Q: The target is YcfA, a predicted RNA-binding protein of the HicA-like family from Bacilli: MPELPNVSGKELVSALQRAGWTVRRIEGSHYIMWKDGSPPFPIPVHGNKDLRKGTLKNILQQSGLTVEELIRILGK

The starting binder is an antibody Fv, numbered sequentially along each chain: VH: QVQLVQSGAEVKKPGSSVKVSCKASGGTFDDDAFHWVRQAPGQGLEWIGRIIPFLGIINYNQKFKGRATITADKSTSTAYMELSSLRSEDTAVYYCAREDLRYDEPKTYWGQGTLVTVSS VL: QIQLTQSPSSLSASVGDRVTITCSASSSITNLYWYQQKPGKAPKAWIYYGSNLASGVPSRFSGSGSGTDYTLTISSLQPEDFATYYCQQESSDQDTFGGGTKVEIK

Structure prediction before any mutation:
Amino acid sequence: MPELPNVSGKELVSALQRAGWTVRRIEGSHYIMWKDGSPPFPIPVHGNKDLRKGTLKNILQQSGLTVEELIRILGK
Amino acid sequence: QVQLVQSGAEVKKPGSSVKVSCKASGGTFDDDAFHWVRQAPGQGLEWIGRIIPFLGIINYNQKFKGRATITADKSTSTAYMELSSLRSEDTAVYYCAREDLRYDEPKTYWGQGTLVTVSS
Amino acid sequence: QIQLTQSPSSLSASVGDRVTITCSASSSITNLYWYQQKPGKAPKAWIYYGSNLASGVPSRFSGSGSGTDYTLTISSLQPEDFATYYCQQESSDQDTFGGGTKVEIK
């Protein structure tokens, strides 16, 4: 399994949108991701600051996106 | 106060392109979603697509994919919709609509509309 | 793409009548909205999430429904309610409008 990349909340929102998610609402610093047929979940966005790795891992689990898919979408 | 002011009416020939602008004032341009919706004379509303300028990510109605191009310019707080290969059935009033993603009410602010007439 | 079918396409009713407009989706939807449009004007948000009245909407309007079948009801029609009403669904990548229901006052 590849290592988790360094990625910001903004980059992850953009990656998820390329994977078929969209932003439904913004609640404070959290972007609420939405895809038909899936439970919504928040991504914290704080400028260009990288997500903590635990937060990234949880988002990948909730989105169903693999680390390999994320790396491919980011072009890394 | 939030306002959307659209560019003026246009008369176009078949096969040409039109680019309609929508200048936003008030609110936070980058965080809002900007939709384009058209209405042919005597007809209903038809969604063309949307952009969230912060993300630069765009969704199109598949009917218009390949002909519609939606863009935004943060420096002028202006959203654009360009429609190419125009046909007479593209004659319509084109609206921009702004959705503040911090509130539950969708498309609360609308521009005044831009009449585009395509005549042979 | 989800299709919305509104019924009726038009109706005529008297002041004080109870009016019901329906919107049926080709598959189950979560977010259903209603807009009011008067001639020559941009649409106005009217009802969101199926049943919540937008700011400034009179209490004689109500919305109900879930899944594929939604209604907009005017409990006592007033002259200013002359308009076309559109439903709209929101999916993760597409918005769709219904064909509209034109309400005329006798």

Where do they meet?

A: The heavy-chain CDR-H2 loop lies against a target helix carrying K10, V13 and Q17, while CDR-H3 meets strand residues R25 and I26. The light-chain loops reach target R24, R25 and W34 to D36. All structures and binding effects here are computed, not measured.

Q: Does S to G at light-chain position 91 make the binder less effective?

A: Yes, it is predicted to be less effective. Light-chain S91 only grazes target W34 and D36, yet the variant has no reliable pose. Glycine may leave the loop too flexible. The start remains the reference, our best design so far.

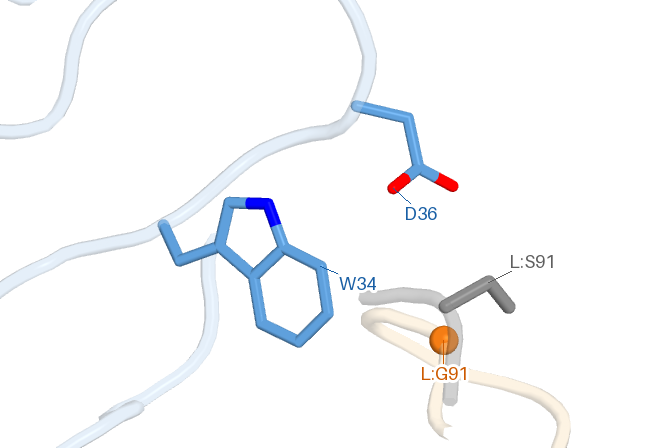
Light-chain S to G at position 91, overlaid on the reference pose near W34 and D36, with the old residue gray, the new orange and the target blue. Throughout, dashed lines are the polar contacts of just the one model drawn; the text follows the consensus of the predictions, so the two can differ.

Q: Is I to M at heavy-chain position 52 an improvement?

A: No, it is predicted to be on par. Methionine packs against target V23, which isoleucine hardly reaches, but the closer contact brings no clear benefit. Isoleucine stays.

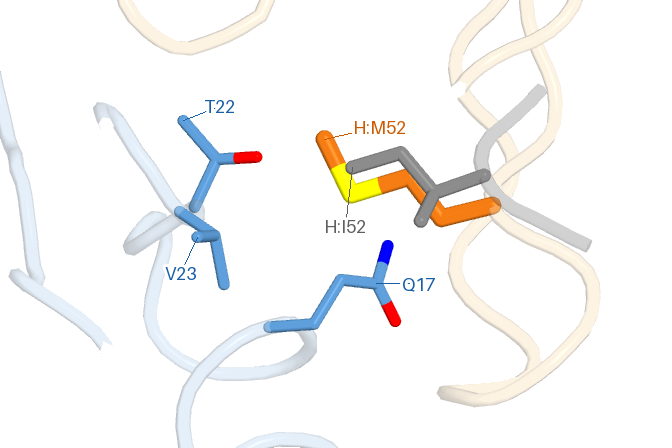
Heavy-chain I to M at position 52, with target Q17, T22 and V23.

Q: What is your verdict on E to T at light-chain position 90 with S to T at light-chain position 91?

A: A predicted hindrance, so neither is kept. Light-chain E90 rests against target W34 in the reference, and the variant cannot be placed with confidence. Branched threonines may fit this loop poorly, but their effects cannot be separated.

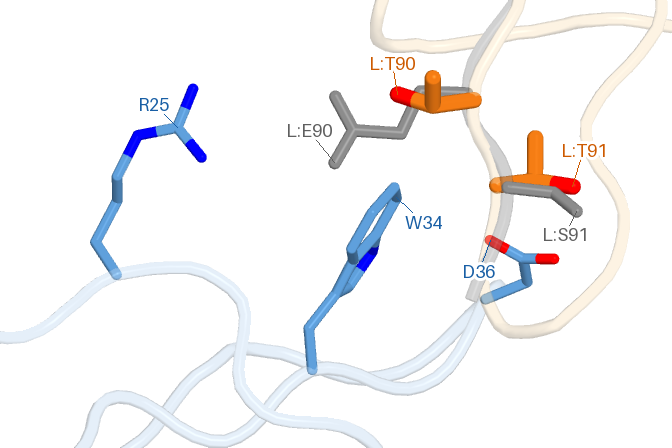
Light-chain E to T at position 90 and S to T at position 91, overlaid on the reference pose near target R25, W34 and D36.

Q: Is binding better or worse with F to W at heavy-chain position 54 and N to F at light-chain position 31?

A: Better; predicted binding improves, and this becomes the reference. Tryptophan keeps phenylalanine's contacts with target K10, Y31 and V45. Light-chain position 31 trades a hydrogen bond to target R24 for packing against R24 and W34, and heavy-chain R102 gains a hydrogen bond to the target G28 backbone. Larger aromatic surfaces may cover these patches better, though neither mutation can take the credit alone.

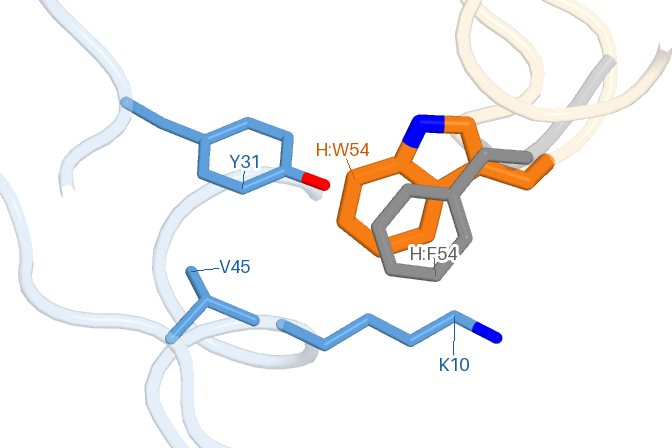
Heavy-chain F to W at position 54, with target K10, Y31 and V45.

Q: Would you expect R to H at heavy-chain position 50 plus R to V at heavy-chain position 102 to loosen the hold?

A: Yes, the modelled hold loosens greatly, so both arginines stay. Heavy-chain R50 hydrogen-bonds to target T22, while R102 lies against target I26 and bonds to the G28 backbone. Shorter side chains may not reach, but the variant has no dependable pose, and either mutation could be responsible.

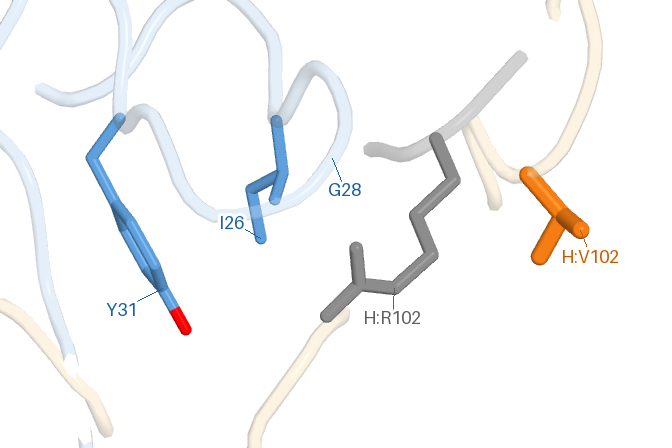
Heavy-chain R to V at position 102, overlaid on the reference pose near target I26, G28 and Y31.

Q: Up, down or flat for G to Q at heavy-chain position 56 with S to Y at light-chain position 92?

A: Predicted binding goes far down, and both are dropped. Heavy-chain G56 just brushes target Q17, whereas light-chain S92 nestles against target W34 and K35 and hydrogen-bonds to D36. Added bulk at either position could disrupt the fit, though no trustworthy pose emerges to show it.

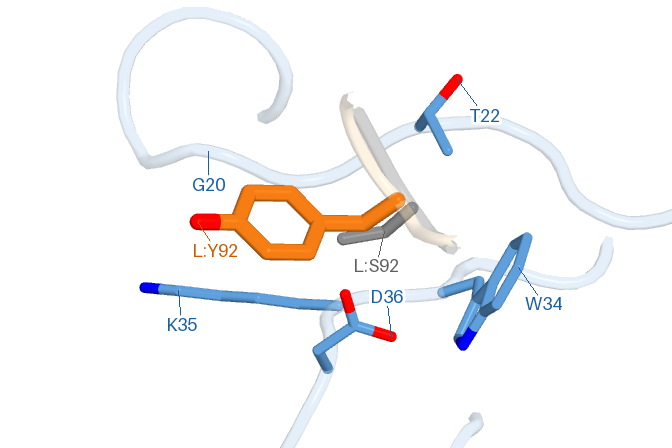
Light-chain S to Y at position 92, overlaid on the reference pose near target W34, K35 and D36.

Q: Does S to H at light-chain position 91 make the binder less effective?

A: Yes, far less in the prediction, so serine stays. The variant's placement is uncertain. Serine's faint contact with target W34 and D36 apparently does not mean that a ring fits there.

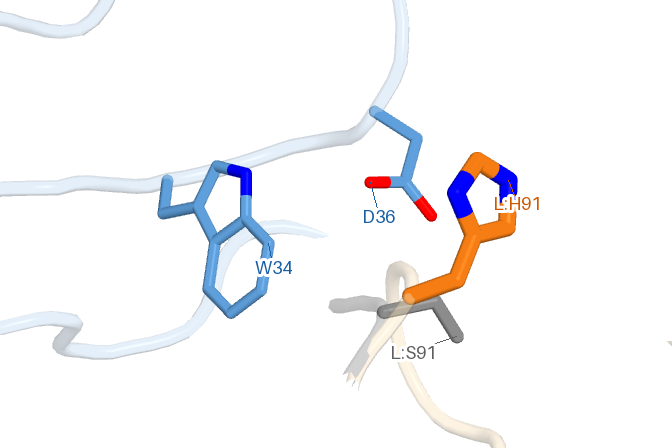
Light-chain S to H at position 91, overlaid on the reference pose near target W34 and D36.

Q: Is Y to G at heavy-chain position 103 an improvement?

A: Yes, a predicted improvement, and the new reference. Glycine keeps the backbone hydrogen bond to target R25, and the backbones of heavy-chain D100, L101 and R102 now bond to R25 too. Heavy-chain E99 and D104 lose their salt bridges to it, and D104 its backbone bond. Glycine may let the loop curl its carbonyls around the arginine's positive charge, outweighing those losses.

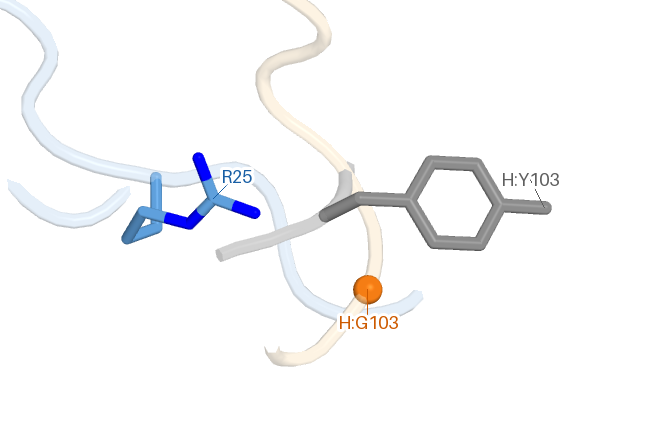
Heavy-chain Y to G at position 103, with target R25.

Q: Is S to W at light-chain position 92 a help, a hindrance or neither?

A: A large predicted hindrance, and it is not kept. No convincing pose appears. Tryptophan lacks the hydroxyl that bonds to target D36 and probably crowds W34 and K35. Unlike the tyrosine step, this one isolates the position.

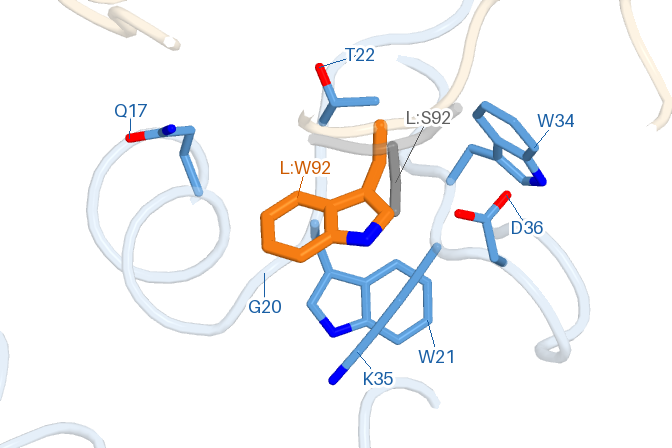
Light-chain S to W at position 92, overlaid on the reference pose near target T22, W34, K35 and D36.

Q: Does the variant with I to Q at heavy-chain position 57 bind better or worse?

A: Neither; computed binding is about the same, so the reference stands. Glutamine still lies against target Q17, adds packing with T22, and hydrogen-bonds to T22 and the W21 backbone. Other contacts form too, but target Y31 loses its hydrogen bond with heavy-chain D31 and its packing with heavy-chain L55. Gains and losses may cancel.

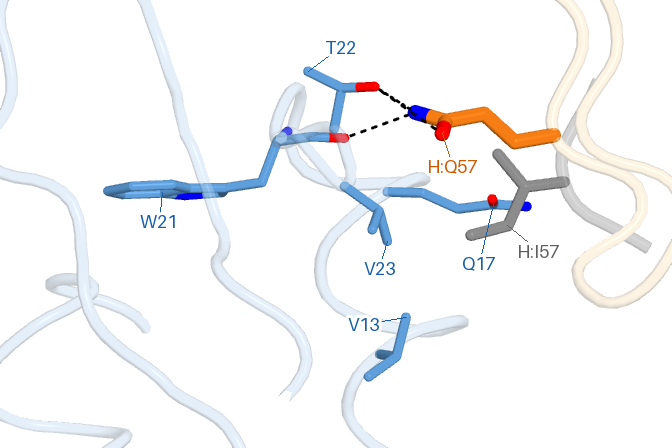
Heavy-chain I to Q at position 57, with target Q17, W21 and T22.

Q: Would D to E at heavy-chain position 100 loosen the hold?

A: No, it is expected to tighten it, and it joins the reference. Both residues bond to target R25 through their backbone. Light-chain S92 gains a hydrogen bond to the target D36 backbone, but the local contacts do not explain the improvement.

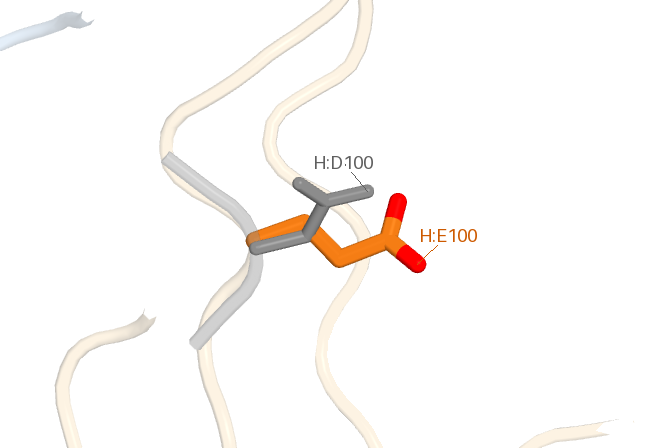
Heavy-chain D to E at position 100, with no target residue close enough to draw.

Q: Up, down or flat for D to T at heavy-chain position 31?

A: Flat, by prediction, so aspartate stays. Either residue sits against target I26, which suggests the charge is not essential.

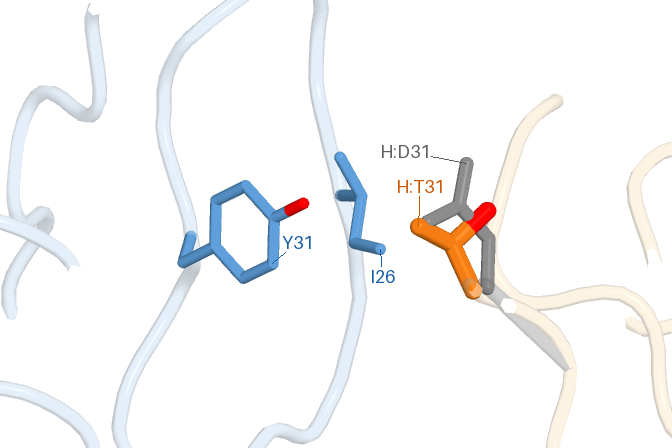
Heavy-chain D to T at position 31, with target I26 and Y31.

Q: Does S to I at light-chain position 91 make the binder less effective?

A: Yes, predicted binding is far weaker, and serine stays. Isoleucine also only skims target W34 and D36, but neighboring light-chain S92 loses its hydrogen bonds to D36. Since smaller and larger replacements both fare worse, S91 probably maintains the loop shape that positions S92.

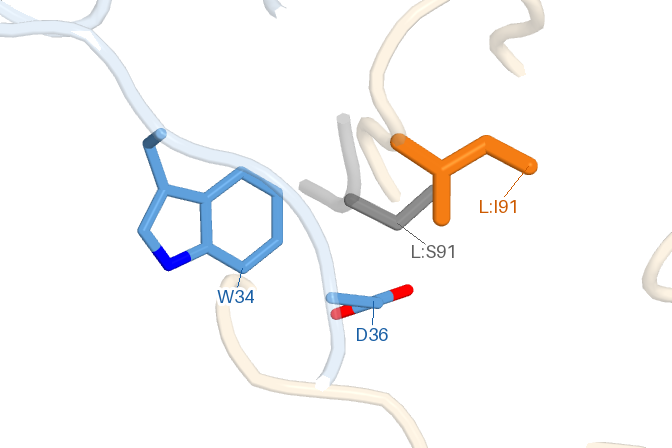
Light-chain S to I at position 91, with target W34 and D36.

Q: Is D to E at heavy-chain position 104 an improvement?

A: No, it is modelled as on par and is not carried forward. Aspartate now makes little contact with target R25, and the longer glutamate does not restore the salt bridge.

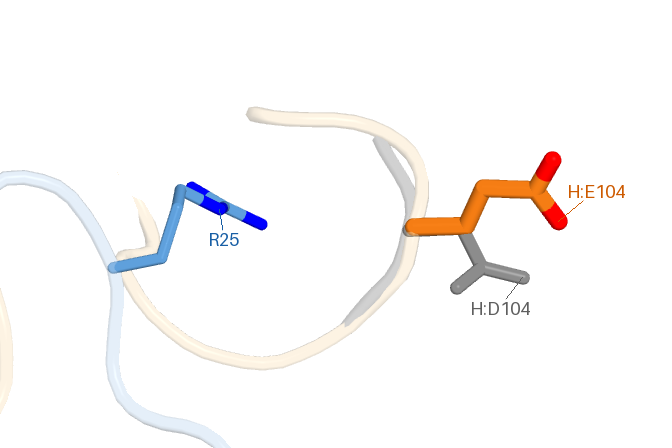
Heavy-chain D to E at position 104, with target R25.

Q: What is your verdict on I to A at heavy-chain position 58?

A: A predicted help, making it the reference. Both residues scarcely meet target Q17, but nearby heavy-chain contacts grow: I52 packs against target V23, L55 against S14, and the W54 backbone hydrogen-bonds to K10. Light-chain D93 also no longer sits close to the like charge of target D36. The smaller side chain may let the loop settle closer.

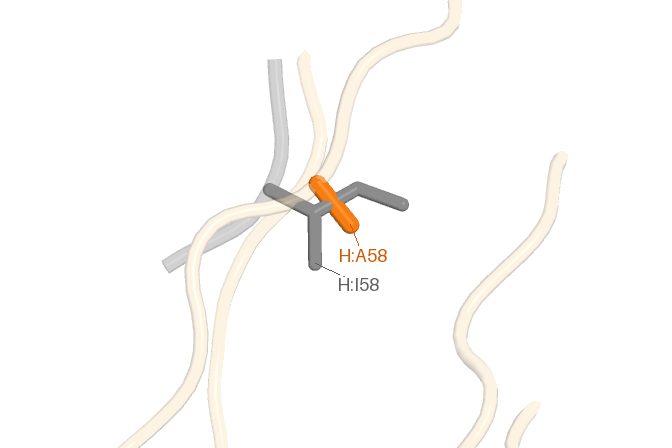
Heavy-chain I to A at position 58, with no target residue close enough to draw.

Q: Which design is best overall?

A: This reference, with a confident modelled interface and far better predicted binding than the start. It carries heavy-chain W54, A58, E100 and G103, plus light-chain F31: VH: QVQLVQSGAEVKKPGSSVKVSCKASGGTFDDDAFHWVRQAPGQGLEWIGRIIPWLGIANYNQKFKGRATITADKSTSTAYMELSSLRSEDTAVYYCAREELRGDEPKTYWGQGTLVTVSS VL: QIQLTQSPSSLSASVGDRVTITCSASSSITFLYWYQQKPGKAPKAWIYYGSNLASGVPSRFSGSGSGTDYTLTISSLQPEDFATYYCQQESSDQDTFGGGTKVEIK

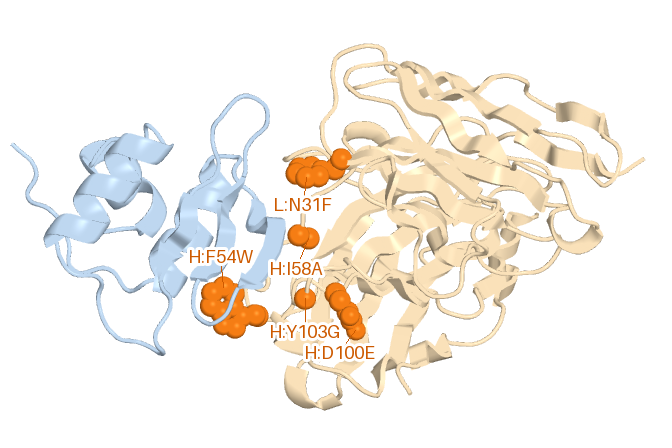
The final complex, with the target pale blue, the binder pale orange and side chains that differ from the start as orange spheres.

Q: What does this target want from a binder?

A: The predictions favor aromatics at heavy-chain 54, against target K10, Y31 and V45, and at light-chain 31, against target R24 and W34, though the evidence covers only the pair. Heavy-chain L55 and I57 cover the helix, with glutamine tolerated at 57 and a small alanine preferred at 58.

For target R25, they favor backbone hydrogen bonds from heavy-chain 100 to 103, with glutamate at 100 and glycine at 103, while heavy-chain L101 and R102 cover target I26. Target R24 takes salt bridges from heavy-chain E99 and light-chain E90.

Near target W34 to D36, they favor serine at both light-chain 91 and 92. They disfavor bulk at either position, glycine at 91, and replacing heavy-chain R50 and R102 together.